# Reading a nanobody interface on Helicobacter pylori MsrB

The starting design is a 124-residue nanobody that meets its target with all three CDR loops and part of its framework. That target is the MsrB domain of the peptide methionine sulfoxide reductase MsrA/MsrB from Helicobacter pylori.

Target sequence: DEVLKKKLTKLQYEVTQNKHTEKPFENEYYNKEEEGIYVDITTGEPLFSSADKYDSGCGWPSFSKPINKDVVKYEDDESLNRKRIEVLSRIGKAHLGHVFNDGPKELGGLRYCINSAALRFIPL

Starting nanobody: EVQLLESGGGLVQPGGSLRLSCAASGFTYGPYFMSWVRQAPGKGPEWVSGIFDPTGYTYYARSVEGRFTISRDNSKNTLYLQMNSLRAEDTAVYYCAKLEADLSGSPIRFSVHRGQGTLVTVSS

Folding the sequences together gives this model.
């Protein structure tokens, strides 16, 4: 909506509101290693912890799980002629990215592949 | 201005318990996330636990889940961390941190405030 367009950059708005996907390896957090938390850029709700971040090689920040299971919700996504599971923030309803079942088995087998523009990193 | 004052640190034996307090004062502009962050000697900060204001949901790092409990008393504007089954690796300075989201701004702004810390030493 018009209020969010003023509060967010164009990239942040297009990712969170219009499901745009950032370029791989050309986004703010794909290789970030600093300890802290990642919050929903639209609401400040905590979504992911650096402790759950790992290098998947996919070109976007990857997490093994959200900071709490209830901060995200899921929807089927059949765009691009593929079935994927979209991940959205619960409170902000922002598009975050997708979750896949090809993550490290020792961490639960899931890979949350998340757009950096949907997040703000907070060093704590 | 936000002010945070931690207390309750001290020396405790492994397996023991300790309760930390954080007295908070100052203005709140919107949703906020209250956290405990710890820093062991020679290491970077590690997020431990948090509570998100709009929902009251609590969040824990995997390393402390089941042993630590975060809570707050809104009438005293005080955040608590009950630490049980303490281990030597829990030795650290524990900081109270407050993340505020100013959702009224254009653009959305985030600010972080951190107290002076309180030392917890777990040693026999």
């Amino acid at each position: 909506d018009e209020v969010l367009k003023k509060k967010l950059t164009k990239l942040q708005y297009e990712v969170t509101q219009n499901k745009h996907t950032e370029k791989p390896f050309e986004n703010e957090y794909y290789n970030k290693e600093e300890e802290g938390i990642y919050v929903d850029i639209t609401t400040g709700e905590p979504l992911f912890s650096s402790a759950d971040k790992y290098d998947s090689g996919c070109g976007w920040p990857s997490f093994s799980k959200p900071i709490n299971k209830d901060v995200v919700k899921y929807e089927d996504d059949e765009s691009l002629n593929r079935k994927r599971i979209e991940v959205l923030s619960r409170i902000g309803k922002a598009h975050l990215g997708h979750v896949f079942n090809d993550g490290p088995k020792e961490l639960g087998g899931l890979r949350y592949c998340i757009n950096s523009a949907a997040l703000r990193f907070i060093p704590l | 201005e936000v002010q945070l004052l931690e207390s309750g640190g001290g020396l405790v034996q492994p397996g023991g318990s300790l309760r930390l307090s954080c007295a908070a004062s100052g203005f709140t502009y919107g949703p906020y996330f209250m956290s405990w962050v710890r820093q062991a000697p020679g290491k970077g900060p590690e997020w431990v636990s948090g509570i998100f204001d709009p929902t009251g949901y609590t969040y824990y790092a995997r390393s402390v889940e089941g042993r630590f409990t975060i809570s707050r008393d809104n009438s005293k504007n005080t955040l608590y961390l009950q630490m049980n089954s303490l281990r030597a690796e829990d030795t650290a300075v524990y900081y109270c941190a407050k993340l505020e989201a100013d959702l009224s701004g254009s653009p959305i702004r985030f600010s972080v405030h951190r107290g002076q810390g309180t030392l917890v030493t777990v040693s026999s």

Numbering runs sequentially along each chain, not by an antibody scheme. In CDR1, Phe33 rests on target Ile37 and Pro46. In CDR2, Phe52 covers target Gly44 to Pro46 and Ile91, while Tyr59 lies against target Ile67, Asn68 and Val71. CDR3 hydrogen-bonds to target Lys6 and Lys7, and sets its Phe110 among target Val39, Ile41, Gly44, Arg120 and Ile122. Framework residues Val37, Pro45 and Trp47 gather around target Leu124.

All structures here are predicted, and every change in binding is a computational model's judgment rather than a measurement. Each candidate is built on the best design so far, called the template, and compared with it.

## Y57T, T58I, L103F and P107R

Q: Is the combination of Y57T, T58I, L103F and P107R an upgrade over the starting design for binding?

A: Yes, it's a predicted upgrade, and it becomes the template. Binder Tyr57 leans on target Arg90, whereas the smaller threonine hydrogen-bonds to it. Binder position 58 keeps its backbone bond to target Asn68.

In CDR3, Phe103 covers target Thr42 as well as Thr43, and Arg107 bonds to the backbone of target Lys6 and Leu8, where proline only grazes Lys7. Binder Arg114 gains a bond to the backbone of target Leu124, though binder Ile108 loses its backbone bond to target Lys7. Broader packing and new polar contacts may both help, but no single mutation can take the credit.

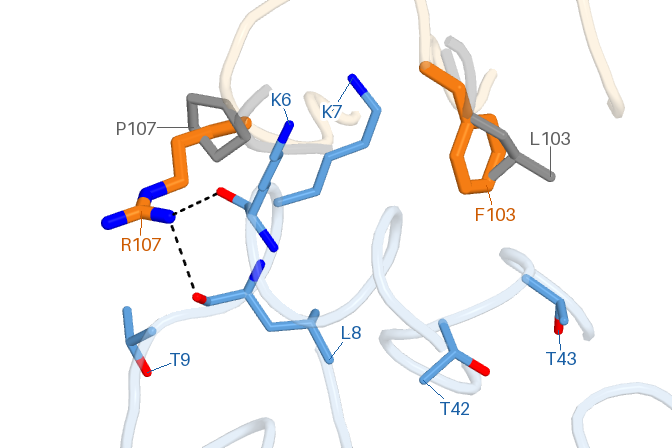
L103F and P107R near target Lys6 to Thr9, Thr42 and Thr43, with old side chains gray, new ones orange and target residues blue. These views use one predicted model apiece and draw its polar contacts as dashes; the description keeps to bonds found in a majority of the models.

## F52Y, I58L and S106D

Q: Before I put F52Y, I58L and S106D on the order sheet, do they hurt binding?

A: No, they are predicted to help, and this candidate becomes the template. The mutated positions keep their contacts: Tyr52 covers the same patch, Leu58 bonds through its backbone to target Asn68, and Asp106 only skims target Lys6 and Lys7. Elsewhere, binder Trp47 gains contact with target Leu124, and binder Thr55 hydrogen-bonds to target Arg90. The benefit may therefore come from a small shift in how the nanobody sits.

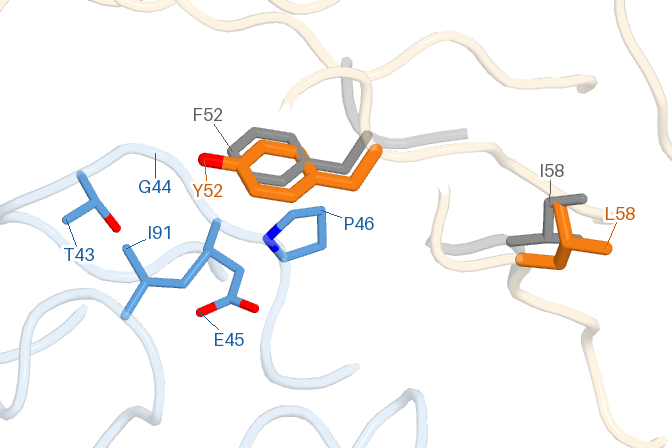
F52Y and I58L, shown with target Thr43 to Pro46 and Ile91.

## Y52F, D106P and R107E

Q: If Y52F, D106P and R107E were made, would binding suffer?

A: No, it is expected to hold steady, and the template stays. Binder positions 52 and 106 keep their contacts, while Glu107 gives up arginine's bond to the backbone of target Lys6. Binder Phe33, Trp47 and Thr55 also lose links to target Ile37, Leu124 and Arg90, respectively. The contacts don't explain why these losses cost so little.

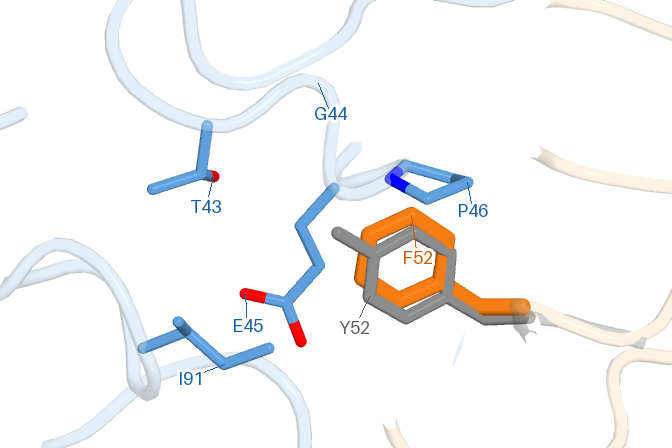
Y52F beside target Thr43 to Pro46 and Ile91.

## Y52F

Q: How does the candidate with Y52F alone bind compared with the template?

A: In the model it binds about as the template does, so it is not kept. Either ring covers target Gly44 to Pro46 and Ile91, suggesting that the hydroxyl matters little here. Binder Thr55 again loses its bond to target Arg90. A salt bridge from binder Arg62 to target Asp52 also goes, as does contact between binder Ile108 and target Thr42, without evident cost.

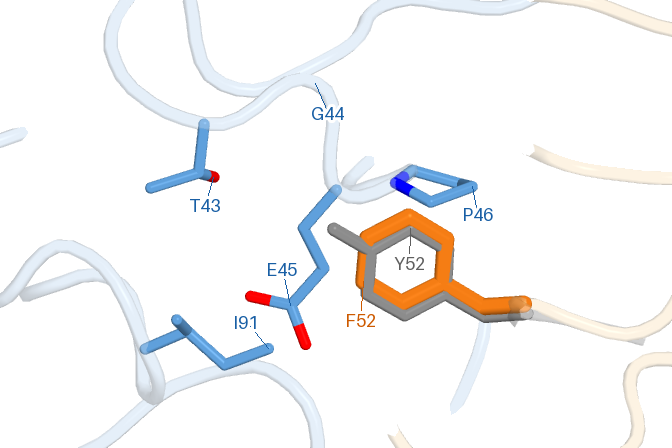
Y52F on its own, against target Gly44, Glu45, Pro46 and Ile91.

## G105W

Q: Is G105W an upgrade over the template?

A: No, it's predicted to be a sideways move, and glycine stays. This CDR3 position bonds to target Lys7 through its backbone, which tryptophan can also do. Binder Val112 picks up contact with target Ile122, but the large new ring finds no steady partner of its own.

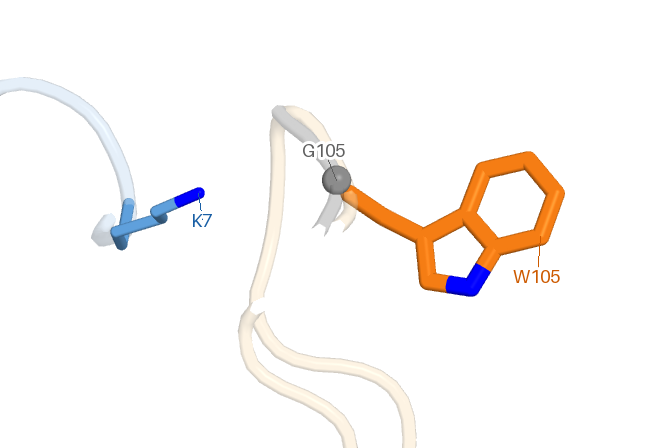
G105W next to target Lys7.

## Y59M

Q: Before I order Y59M, tell me: does it hurt binding?

A: No, it actually helps predicted binding, and it joins the template. In CDR2, Tyr59 touches target Ile67, Asn68 and Val71. Methionine keeps Ile67 and trades the others for target Pro46, while binder Thr57 settles against target Asn68. A flexible, nonpolar side chain plausibly fits between proline and isoleucine better than a rigid ring does.

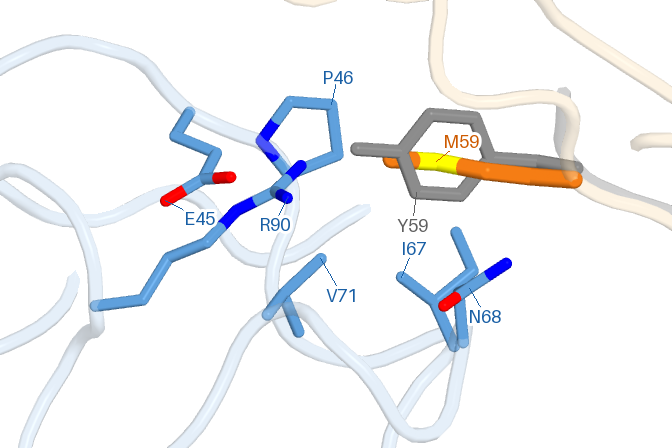
Y59M among target Pro46, Ile67, Asn68 and Val71.

## F33A

Q: If F33A were made, would binding suffer?

A: Yes, modelled binding suffers, so Phe33 stays in CDR1. Alanine still touches target Pro46, and binder Val112 gains target Ile122. However, binder Tyr52 draws away from target Ile91, and binder Thr55 no longer rests on target Arg90. The phenyl ring probably both covers the proline and supports the neighbouring CDR2 contacts, which a methyl group is too small to do.

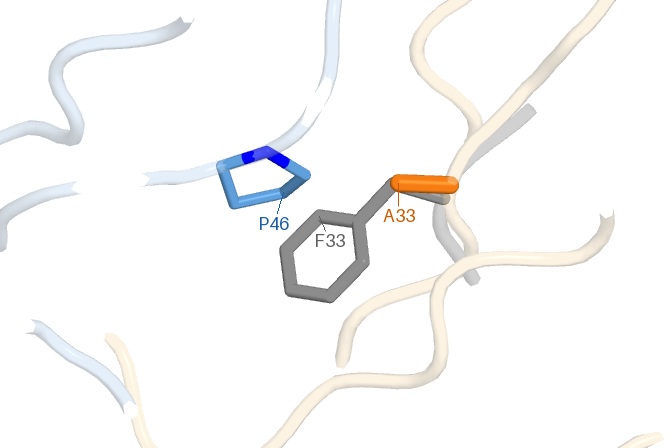
F33A beside target Pro46.

## Y29S, L58P, M59Y and F103L

Q: How does the candidate with Y29S, L58P, M59Y and F103L bind compared with the template?

A: It is predicted to bind far more weakly, and is dropped. Binder Tyr59 trades target Pro46 back for Asn68 and Val71, and binder Leu103 loses target Thr42 and Thr43. Binder Pro58 keeps the backbone bond to target Asn68 but may strain CDR2, where Thr55 and Thr57 lose contacts with target Arg90 and Asn68, respectively. Binder position 29 has no lasting contact either way. Undoing Y59M likely contributes, though the blame can't be divided.

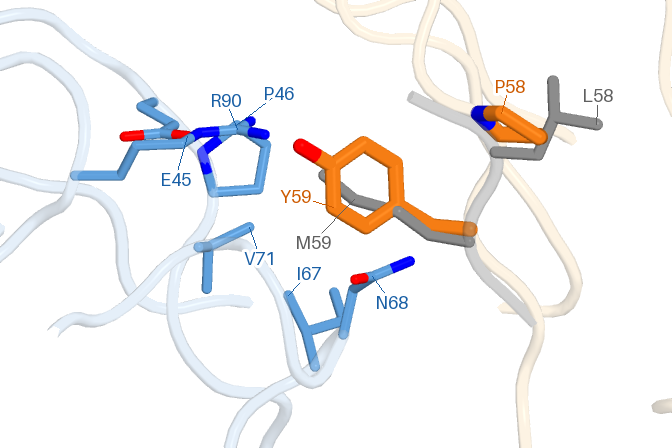
M59Y and L58P near target Pro46, Ile67, Asn68, Val71 and Arg90.

## R107T

Q: Is R107T an upgrade for binding?

A: No, the computed result is a sideways move, and the template is unchanged. In this template, binder Arg107 only brushes target Lys7, and threonine does the same, so there seems little to lose. Elsewhere, binder Arg62 gains a hydrogen bond to target Ser64, and binder Phe110 slips off target Ile41.

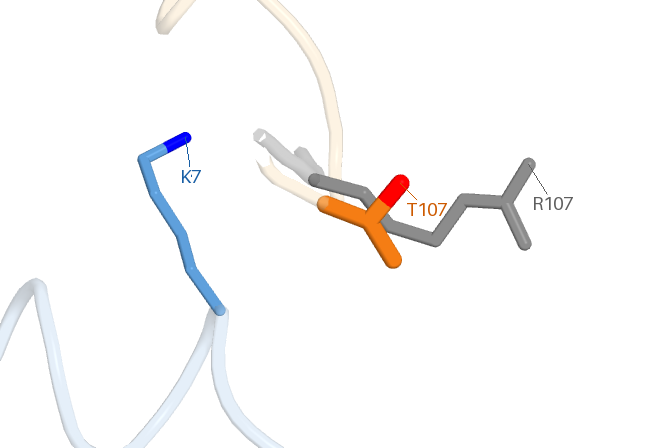
R107T beside target Lys7.

## Y29L, D106P and I108P

Q: Before Y29L, D106P and I108P go on the order sheet, do they hurt binding?

A: No, they are essentially neutral in the prediction, and are not carried forward. Binder positions 29 and 106 have little or no contact before or after. Binder Pro108 stays against target Lys7 but lacks isoleucine's reach to Thr42, and binder Phe110 loses target Gly44. New contacts from binder Met59 to target Asn68 and binder Arg62 to target Ser64 may compensate.

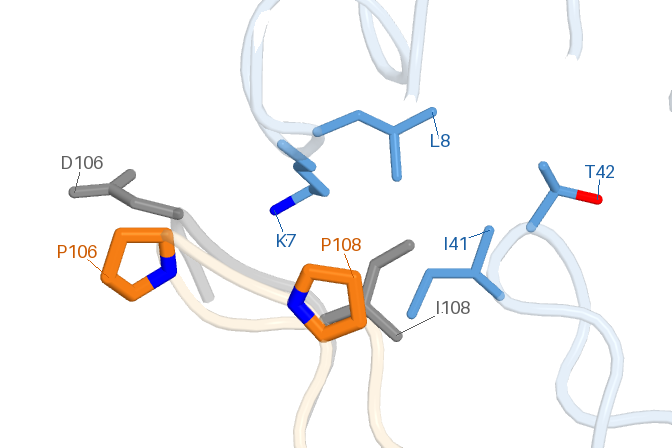
I108P and D106P with target Lys7, Leu8, Ile41 and Thr42.

## R107E

Q: If R107E were made alone, would binding suffer?

A: No, predicted binding holds steady, and arginine stays. Glutamate might be expected to attract target Lys7, but like arginine it hardly meets that residue. The only gain is the bond from binder Arg62 to target Ser64. Charge at this position appears unimportant.

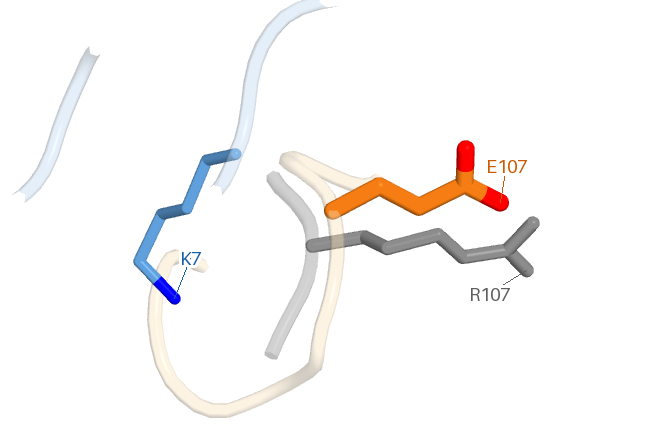
R107E beside target Lys7.

## P31Q, T55W, A101N and I108S

Q: How does the candidate with P31Q, T55W, A101N and I108S compare with the template?

A: It binds more weakly in the model, so it is set aside. Binder position 31 stays peripheral, while Trp55 exchanges threonine's hydrogen bond and contact with target Arg90 for contact with target Ile91. Binder Asn101 bonds to the backbone of target Thr43. Binder Ser108 bonds to the backbone of target Lys7 and Ile41, replacing isoleucine's packing.

Meanwhile, binder Phe103 loses target Thr42 and Thr43, and binder Val37 loses target Leu124. The new hydrogen bonds apparently don't repay the lost packing, perhaps because polar groups must shed water to form them.

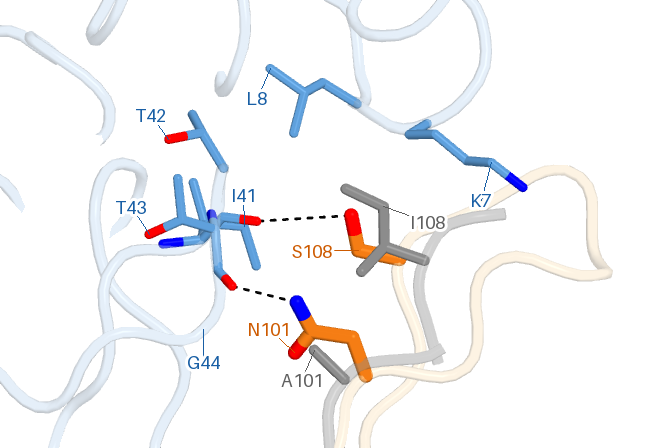
I108S and A101N near target Lys7, Leu8 and Ile41 to Gly44.

## F33Y, Y52F and M59Y

Q: Are F33Y, Y52F and M59Y together an upgrade?

A: No, they're a large predicted downgrade, and the template stays. Each new ring actually reaches further: Tyr33 adds target Ile37, Phe52 adds target Gly44, and Tyr59 adds target Asn68 and Val71. Binder Arg114 also gains contacts at the target's C-terminal end, but binder Trp47 loses target Leu124 and binder Thr55 loses target Arg90. Since Y52F alone is neutral on an earlier template, the tyrosines crowding around target Pro46 are plausible suspects.

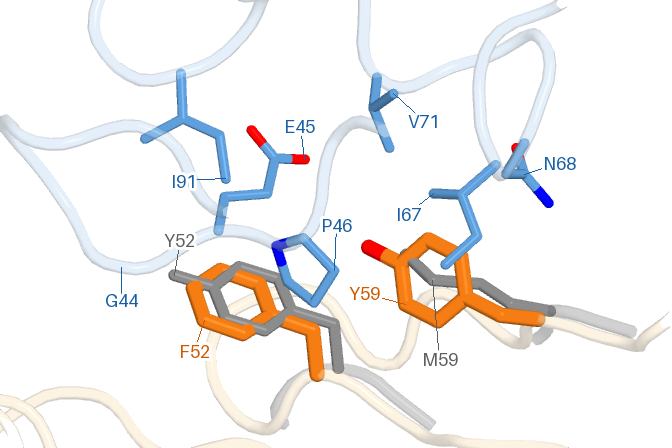
Y52F and M59Y with target Gly44 to Pro46, Ile67, Asn68, Val71 and Ile91.

## F33A, Y52F and I108P

Q: Before I order F33A, Y52F and I108P, do they hurt binding?

A: Yes, computed binding suffers, and they are not kept. Binder Ala33 still touches target Pro46, Phe52 adds target Gly44, and Pro108 loses target Thr42. Binder Trp47 and Thr55 let go of target Leu124 and Arg90, while binder Leu99 and Val112 gain target Ile37 and Ile122. F33A is the likeliest cause, since it also weakens predicted binding by itself.

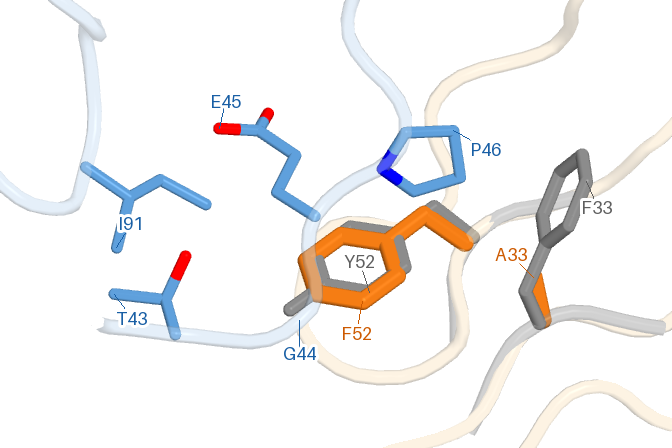
Y52F and F33A beside target Thr43 to Pro46 and Ile91.

## The final design and what the target wants

The best design is the candidate made with Y59M. Relative to the start, it carries F52Y, Y57T, T58L, Y59M, L103F, S106D and P107R. It is predicted to bind far better than the starting design, and its interface is modelled with confidence.

Final sequence: EVQLLESGGGLVQPGGSLRLSCAASGFTYGPYFMSWVRQAPGKGPEWVSGIYDPTGTLMYARSVEGRFTISRDNSKNTLYLQMNSLRAEDTAVYYCAKLEADFSGDRIRFSVHRGQGTLVTVSS

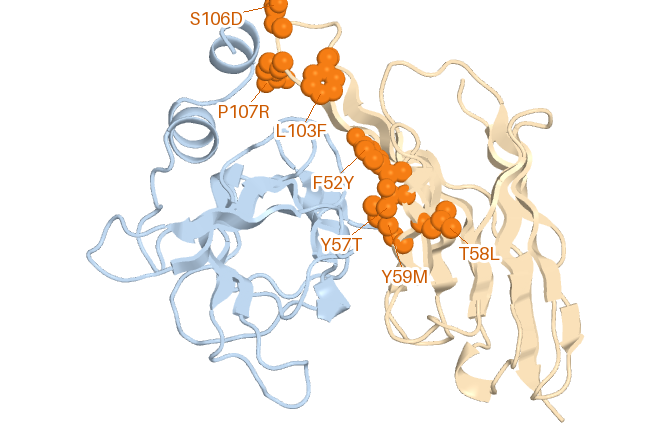
The whole final complex, with the target pale blue, the binder pale orange and side chains that differ from the start as orange spheres.

The predictions favor well-fitted nonpolar cover around target Pro46: phenylalanine at binder position 33, either tyrosine or phenylalanine at 52, and methionine at 59. The favored design also offers small hydrogen-bonding threonines at 55 and 57 to target Arg90, and Phe103 to target Thr42 and Thr43, though none of these is tested alone. Binder Phe110 and the framework cluster around target Leu124 supply further hydrophobic contact, but are never mutated.

Binder positions 58 and 105 bond through their backbones, and 105 to 107 tolerate quite different side chains. The predictions argue against shrinking Phe33 to alanine or returning tyrosine to 59. Less certainly, they disfavor combinations containing Tyr33, Trp55, Pro58 or Ser108, where added contacts or hydrogen bonds, if any, seem unable to make up for disturbed packing.